# Designing a minibinder against an Ectobacillus histidine phosphatase family protein

Target sequence: MKISLIKHGRKEMTSDFMNARQFRKWLVQYNKKNILPEKNIPNDTVEAIRSAKIVLSSTATSAIQTATLLTDSLSFVQNPIFDETDLPFVIKVPQWVKLKPSGWITMSRTLWMAGFSNHIESYAQATHRAKQATDLLIGYALCYDRVALVGHDYFNTMIAKELRKRGWSGPMLVSYDYWDTATYEFPKALEGRKQGFGLTAT

Starting binder: MEELERRILRRFRRLVSDDPRVRRVAAAVAQQIFYPELSDDVFDAFVEVLKRYGGLSEETARQTVRLLKRIVREVLAEE

Predicted complex (target, then binder):
């Protein structure tokens, strides 16, 4: 069985320095952005979609657009369980501190993992959601053998960690680029059980 | 991954303050230092977290980020 985790397509990102308030405004707009045209979709990603018997996505605009393009507008299943984790507001940093968006994202993610989640999904809650998302993906893999998910940078890393804990073979996913895929495979000794569900596939 | 995280945090606890605020924030930093490579912007972001939420001085925060980076590199080199 194979599960492929695909990061959505590229969105325009500024390298301008900004303070925490400017970053908050920027992040709201960034989360709504359409994906950019891409000339060079990775071969592994194209193959993961071609071989997939079912394609899933989050409900984010970028993930839906990516899945639509990769499936050539064929059907795929959207589920909010695959949505990216939220980022908390950074409230203790003076307005003269300026960072690029990447710096603010790193700071916000770090605080969130440390338990600062004011009125958003906590790290512990997101960890539980990642376990549920992994259960769902494994359920699809039991039925369809080859599953592709078009999702998000951080939440896909949480799924990947959970898959590896459950004995799936694949990369230690900590970060990857737009359009990239990471593929997880269930050990060959256990694939026979899937085929033993009363079906013979050749 | 969980075992690598445990090894990093164990070494970190030996070398850094027992202050619960510092340990909680530094543990989160350590979990993020694995990947990607530590650019200047990411380094500065970790320093600001340690200062503002960990209560460290600028100098101590910078030393802490450098120490965490070294520990992560050492642990990964053992694999």
């Amino acid at each position: 069985m194979k599960i492929s985790l695909i990061k959505h397509g590229r969105k325009e990102m500024t390298s301008d320095f900004m303070n925490a308030r400017q970053f908050r405004k920027w992040l709201v707009q960034y989360n709504k952005k359409n994906i950019l045209p891409e000339k060079n979709i990775p071969n592994d990603t194209v193959e993961a979609i071609r071989s997939a018997k079912i394609v899933l996505s989050s409900t984010a605009t970028s993930a839906i657009q990516t899945a639509t393009l990769l499936t050539d507008s064929l059907s795929f299943v959207q589920n909010p369980i695959f949505d990216e984790t939220d980022l908390p507001f950074v409230i203790k940093v003076p307005q003269w501190v300026k960072l690029k968006p990447s710096g603010w994202i790193t700071m916000s993610r770090t605080l969130w993992m440390a338990g600062f989640s004011n009125h958003i999904e906590s790290y512990a809650q997101a960890t539980h959601r990642a376990k549920q998302a992994t259960d769902l993906l494994i359920g699809y893999a039991l039925c369809y053998d080859r599953v592709a998910l078009v999702g998000h940078d951080y939440f896909n890393t949480m799924i990947a960690k959970e898959l590896r804990k459950r004995g799936w073979s694949g990369p230690m996913l900590v970060s990857y680029d737009y359009w990239d895929t990471a593929t997880y495979e269930f050990p060959k000794a256990l694939e026979g059980r899937k085929q033993g569900f009363g079906l013979t596939a050749t | 991954m969980e075992e690598l995280e445990r090894r990093i945090l164990r070494r970190f606890r030996r070398l850094v303050s027992d202050d619960p605020r510092v340990r909680r924030v530094a543990a989160a930093v350590a979990q993020q230092i694995f990947y990607p490579e530590l650019s200047d912007d990411v380094f500065d972001a970790f320093v600001e977290v340690l200062k503002r939420y960990g209560g460290l001085s600028e100098e101590t925060a910078r030393q802490t980020v450098r120490l965490l980076k070294r520990i992560v590199r050492e642990v990964l080199a053992e694999e």

All structures and binding effects described here are computed by a model, and none has been measured in the laboratory.

## Round 1: Gln32→Ile and Tyr53→Phe

Q: The starting binder is our baseline. Its Gln32 hydrogen-bonds to target Thr110, and its Tyr53 to the backbone of target Lys92. What happens with Gln32→Ile and Tyr53→Phe?

A: The pair is predicted to be strongly deleterious, leaving no reliable bound pose. Neither new side chain can make those hydrogen bonds, a plausible cause, though the effects cannot be separated here.

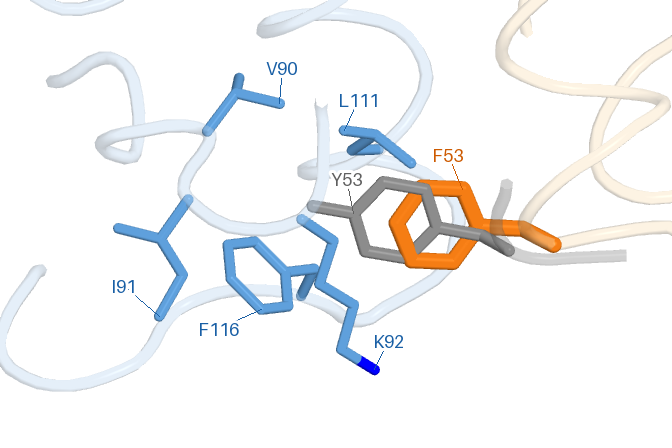
Tyr53→Phe beside target Ile91, Lys92, Leu111 and Phe116, with the old side chain gray, the new one orange and the target blue. Throughout, dashed lines are the polar contacts of just the one model drawn; some don't hold up in repeat predictions, and the text doesn't count them.

## Round 2: Ser39→Thr

Q: Binder Ser39 sits in a loop, with no consistent target contact. Does Ser39→Thr matter?

A: It is predicted to be beneficial and enters the baseline. Thr39 makes no consistent contact either, so the interface does not explain the gain.

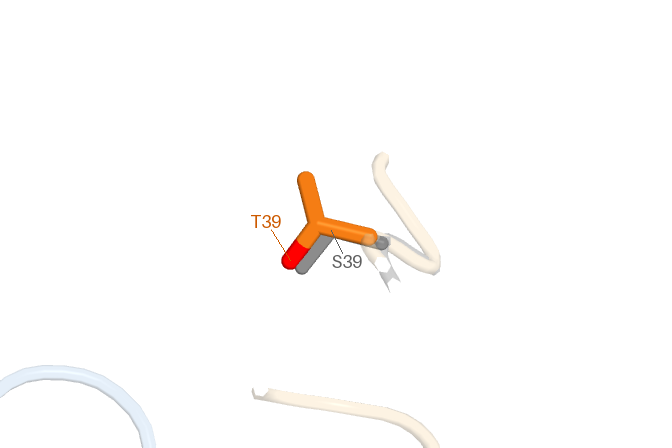
Ser39→Thr, with no target residue close enough to draw.

## Round 3: Glu5→Asp, Gln32→Trp and Ala45→Tyr

Q: Binder Glu5 grazes target Lys161, Gln32 meets Arg109, Thr110 and Met113, and Ala45 rests against Gly103, Thr106 and Met107. How do Glu5→Asp, Gln32→Trp and Ala45→Tyr fare?

A: The variant is much less likely to bind, by the model, which cannot place it convincingly. The bulky rings may crowd the target helix, but no single swap can be blamed.

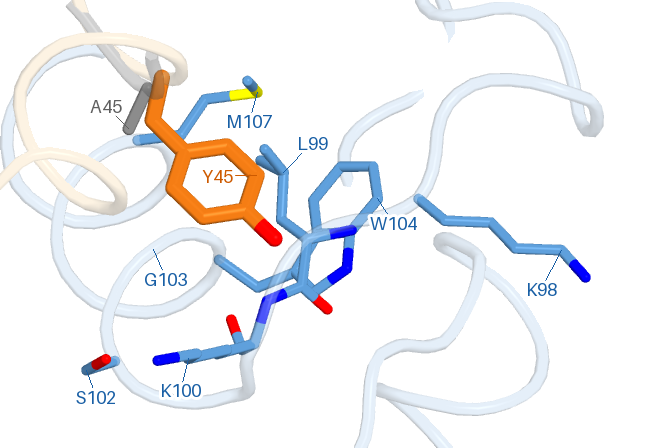
Ala45→Tyr overlaid on the baseline pose, near target Ser102, Gly103 and Met107.

## Round 4: Ala45→Lys

Q: Binder Ala45, in helix 3, faces target Gly103, Thr106 and Met107. What does Ala45→Lys do alone?

A: It is predicted to diminish binding sharply, and no dependable pose emerges. A long, charged side chain probably cannot fit where the helices approach so closely.

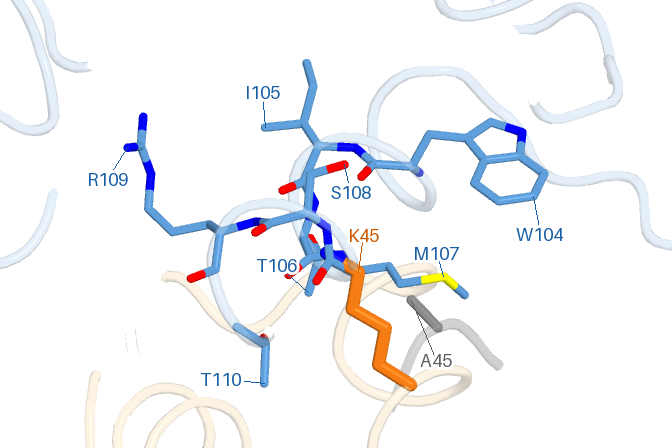
Ala45→Lys overlaid on the baseline pose, near target Thr106, Met107 and Thr110.

## Round 5: Glu5→Asp and Glu48→Lys

Q: Binder Glu5 brushes target Lys161, while Glu48 lies against Val97 and Met107. What follows from Glu5→Asp with Glu48→Lys?

A: Together they are predicted to be highly deleterious, with the pose left uncertain. Lys48 might be repelled by this lysine-rich part of the target, but the shorter Asp5 could also be responsible.

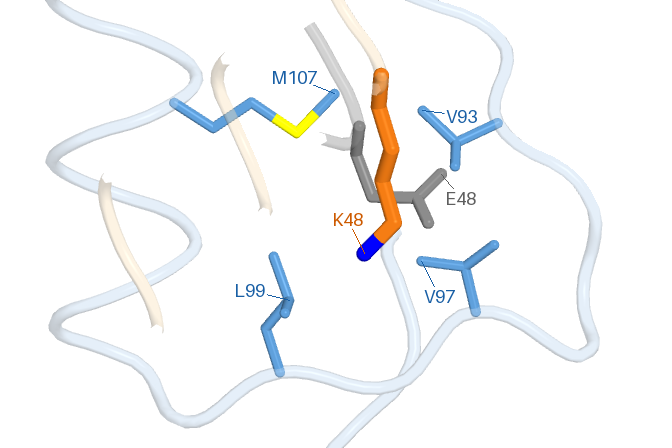
Glu48→Lys near target Val93, Val97, Leu99 and Met107.

## Round 6: Pro36→Arg and Arg52→Phe

Q: Binder Pro36, in a loop, has no lasting target contact, and Arg52 touches target Pro94. What about Pro36→Arg with Arg52→Phe?

A: The model finds this design much more likely to bind, and it becomes the baseline. Phe52 covers target Val93, Pro94 and Val97, while Arg36 just reaches Thr106. Binder Arg24 gains contact with Phe116 and Tyr53 bonds to the Ile91 backbone, though Asp41 leaves Lys100. Covering a hydrophobic loop with a ring is an appealing explanation, but neither swap is tested alone.

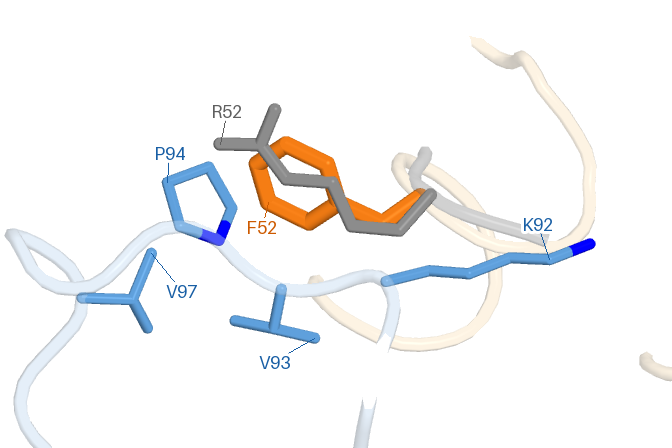
Arg52→Phe beside target Val93, Pro94 and Val97.

## Round 7: Tyr35→Arg, Glu48→Met and Phe52→Tyr

Q: Binder Tyr35 skims target Lys161 and Leu173, Glu48 meets Val97 and Met107, and Phe52 covers Val93, Pro94 and Val97. How do Tyr35→Arg, Glu48→Met and Phe52→Tyr compare?

A: The trio is predicted to boost binding and joins the baseline. Arg35 lies against target Tyr154 and hydrogen-bonds to Thr157 and the Val174 backbone. Met48 touches Met107, Tyr52 keeps the ring's contacts, and binder Arg36 now bonds to Thr106. New polar anchors and a better hydrophobic match at position 48 may both contribute.

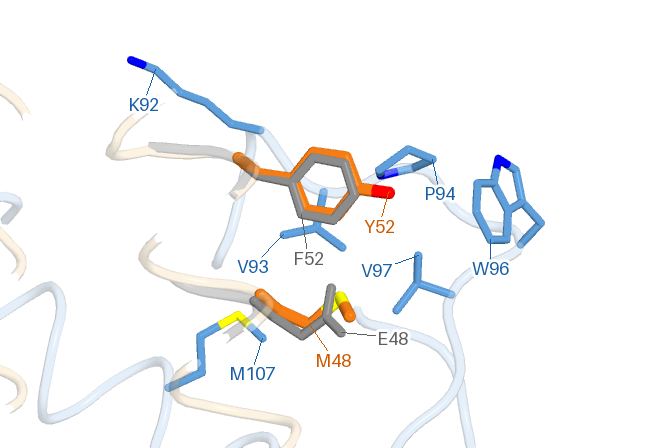
Phe52→Tyr and Glu48→Met near target Val93, Pro94, Val97 and Met107.

## Round 8: Arg10→Glu

Q: Binder Arg10, in helix 1, has no regular partner on the target. Does reversing its charge with Arg10→Glu register?

A: The swap is predicted to be neutral, so the baseline stands. Glu10 also stays clear of the target. Binder Arg35 gains a salt bridge to target Asp153, without evident benefit.

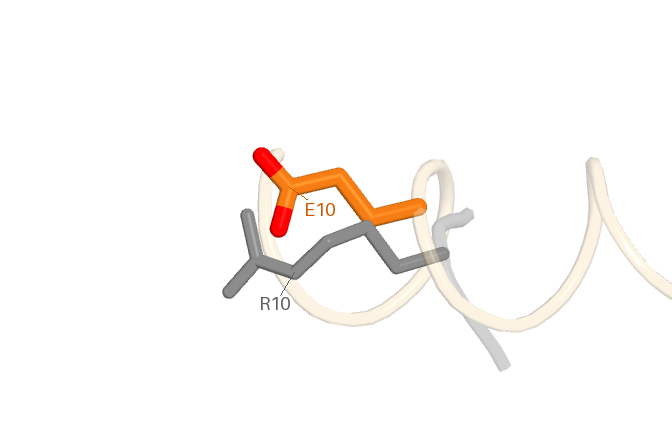
Arg10→Glu, with no target residue within drawing range.

## Round 9: Leu4→Met

Q: Binder Leu4 makes glancing contact with target Met172. What does Leu4→Met bring?

A: Predicted binding is essentially unchanged, and Leu4 stays. Met4 loses that contact, which suggests it contributes little.

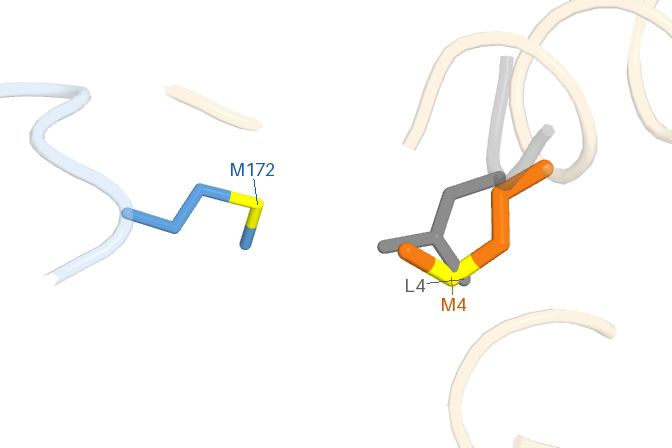
Leu4→Met near target Met172.

## Round 10: Val29→Ile and Val42→Glu

Q: Binder Val29 lightly touches target Thr110, and Val42 rests against Thr106. What comes of Val29→Ile with Val42→Glu?

A: The pair is predicted to be neutral and is not kept. Both new residues retain the old contacts, so these positions appear to allow some variation.

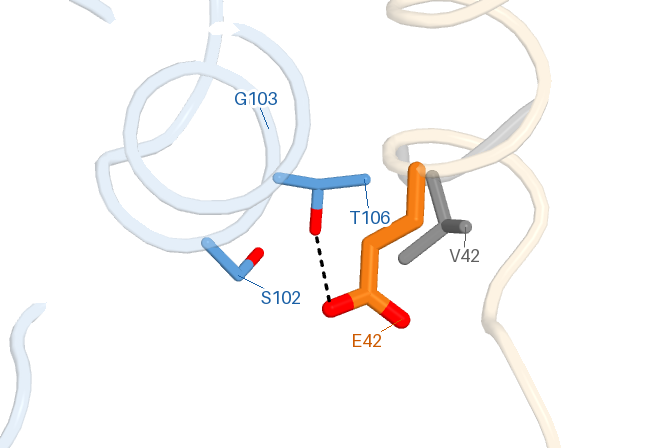
Val42→Glu beside target Ser102, Gly103 and Thr106.

## Round 11: Arg21→Leu, Val42→Glu and Ala45→Gly

Q: Binder Arg21 has no persistent contact, Val42 meets target Thr106, and Ala45 meets Gly103, Thr106 and Met107. How do Arg21→Leu, Val42→Glu and Ala45→Gly perform?

A: The set is predicted to diminish binding. Leu21 grazes target Ala114 and Phe116, Glu42 keeps Thr106, and Gly45 only brushes alanine's partners. Some contacts form elsewhere, but binder Arg24 loses Phe116, Ala28 loses Ala114, and Gln32 loses its bond to Thr110. Glycine may pack too loosely, although its effect is not isolated.

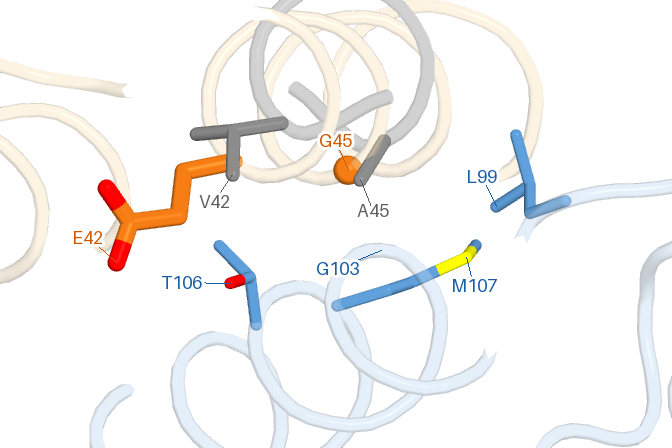
Ala45→Gly and Val42→Glu near target Gly103, Thr106 and Met107.

## Round 12: Gln32→Ile and Val42→Glu

Q: Binder Gln32 bonds to target Thr110 and touches Met113, while Val42 contacts Thr106. What is the effect of Gln32→Ile with Val42→Glu?

A: By the model, this variant is far less likely to bind. Ile32 and Glu42 keep those neighbors, but the hydrogen bond to Thr110 is gone. Binder Arg36 also loses its bond to Thr106, and Arg24 loses Phe116. These losses seem to outweigh gains by binder Arg35 and Met48.

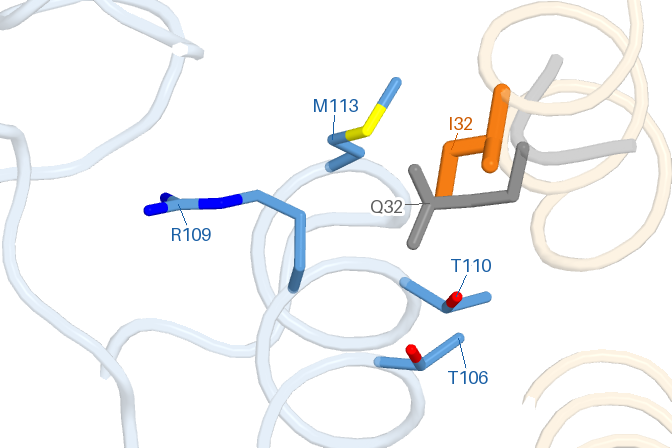
Gln32→Ile beside target Thr106, Arg109, Thr110 and Met113.

## Round 13: Arg21→Leu, Val42→Glu and Glu58→Asp

Q: Binder Arg21 and Glu58 lack stable target contacts, and Val42 touches target Thr106. Where do Arg21→Leu, Val42→Glu and Glu58→Asp lead?

A: The combination is predicted to be deleterious. Asp58 stays off the target and Glu42 remains against Thr106, but binder Arg36 loses its bond there. Leu21 takes up Phe116 as binder Arg24 lets go, perhaps a poor exchange, though the cause is unresolved.

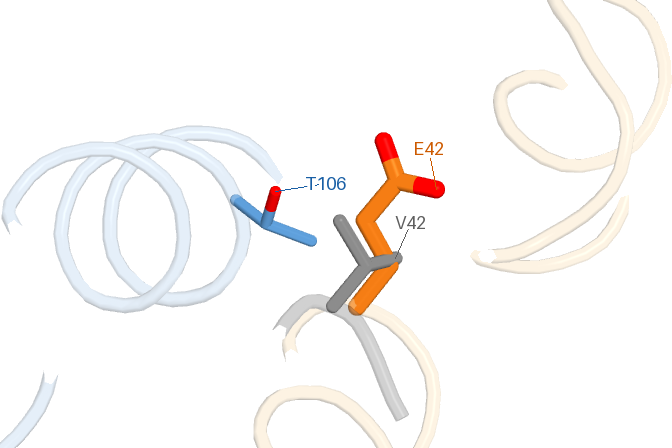
Val42→Glu beside target Thr106.

## Round 14: Gln32→Ile

Q: Binder Gln32, in helix 2, touches target Met113 and hydrogen-bonds to Thr110. What does Gln32→Ile do by itself?

A: The model rates it less likely to bind. Ile32 contacts Arg109, Thr110 and Met113 but offers no hydrogen bond, so the amide probably matters. The larger drop in round 12 suggests that Glu42 adds a cost when Gln32 is absent.

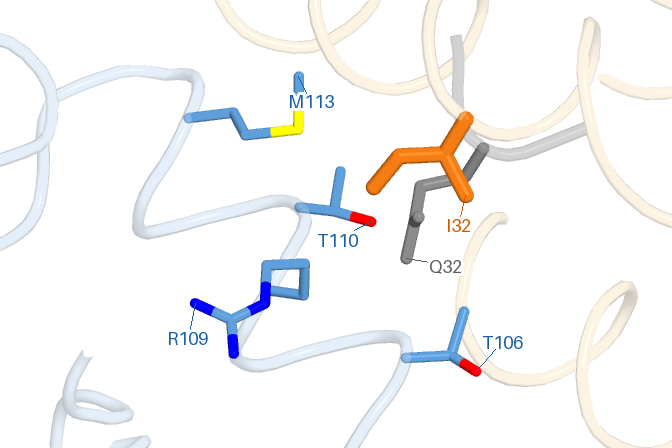
Gln32→Ile near target Arg109, Thr110 and Met113.

## Round 15: Glu2→Lys, Arg24→Ser and Tyr53→Phe

Q: Binder Glu2 forms a salt bridge with target Lys165. Arg24 bonds to the Ala114 backbone and touches Phe116, and Tyr53 bonds to the backbone of Ile91 and Lys92. What results from Glu2→Lys, Arg24→Ser and Tyr53→Phe?

A: These swaps are predicted to diminish binding. Lys2 loses contact, plausibly repelled by the target's lysines. Ser24 keeps the backbone bond but loses Phe116. Phe53 gains nonpolar neighbors while giving up its hydrogen bonds, and binder Arg36 no longer bonds to Thr106. Any of these losses could matter.

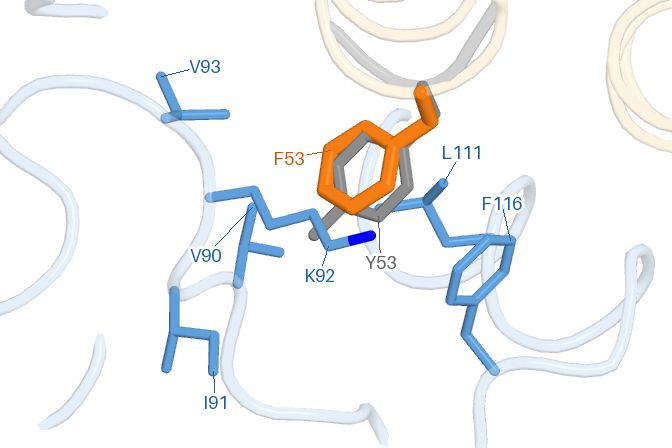
Tyr53→Phe among target Val90, Ile91, Lys92, Val93, Leu111 and Phe116.

## The final design

The best design is the baseline from round 7, carrying Tyr35→Arg, Pro36→Arg, Ser39→Thr, Glu48→Met and Arg52→Tyr. The model is confident in its interface and finds it much more likely to bind than the start.

Final binder: MEELERRILRRFRRLVSDDPRVRRVAAAVAQQIFRRELTDDVFDAFVMVLKYYGGLSEETARQTVRLLKRIVREVLAEE

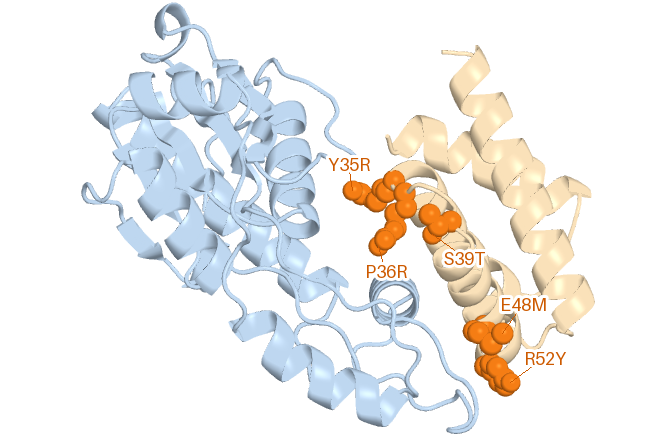
The final complex, with the target pale blue, the binder pale orange and side chains that differ from the start as orange spheres.

## What this target wants

The predictions favor binder helices 2 and 3 lying against the target helix from Ser102 to Ala114, with nonpolar Ala28, Ala45, Phe46 and Val49 in the contact. They also favor an aromatic ring at 52 over target Val93, Pro94 and Val97, and methionine at 48 against Met107, though both arrive alongside other swaps.

Among polar anchors, the best supported is binder Gln32, bonded to target Thr110. The favored design also pairs binder Tyr53 and Arg24 with target backbone, Arg35 with Thr157 and Val174, Arg36 with Thr106, and Glu2 with Lys165. Threonine is preferred at 39, for reasons the contacts do not reveal.

The predictions argue most directly against lysine at 45 and isoleucine at 32. With less certainty, they disfavor tyrosine or glycine at 45, tryptophan at 32, lysine at 48, and removing the hydroxyl of Tyr53.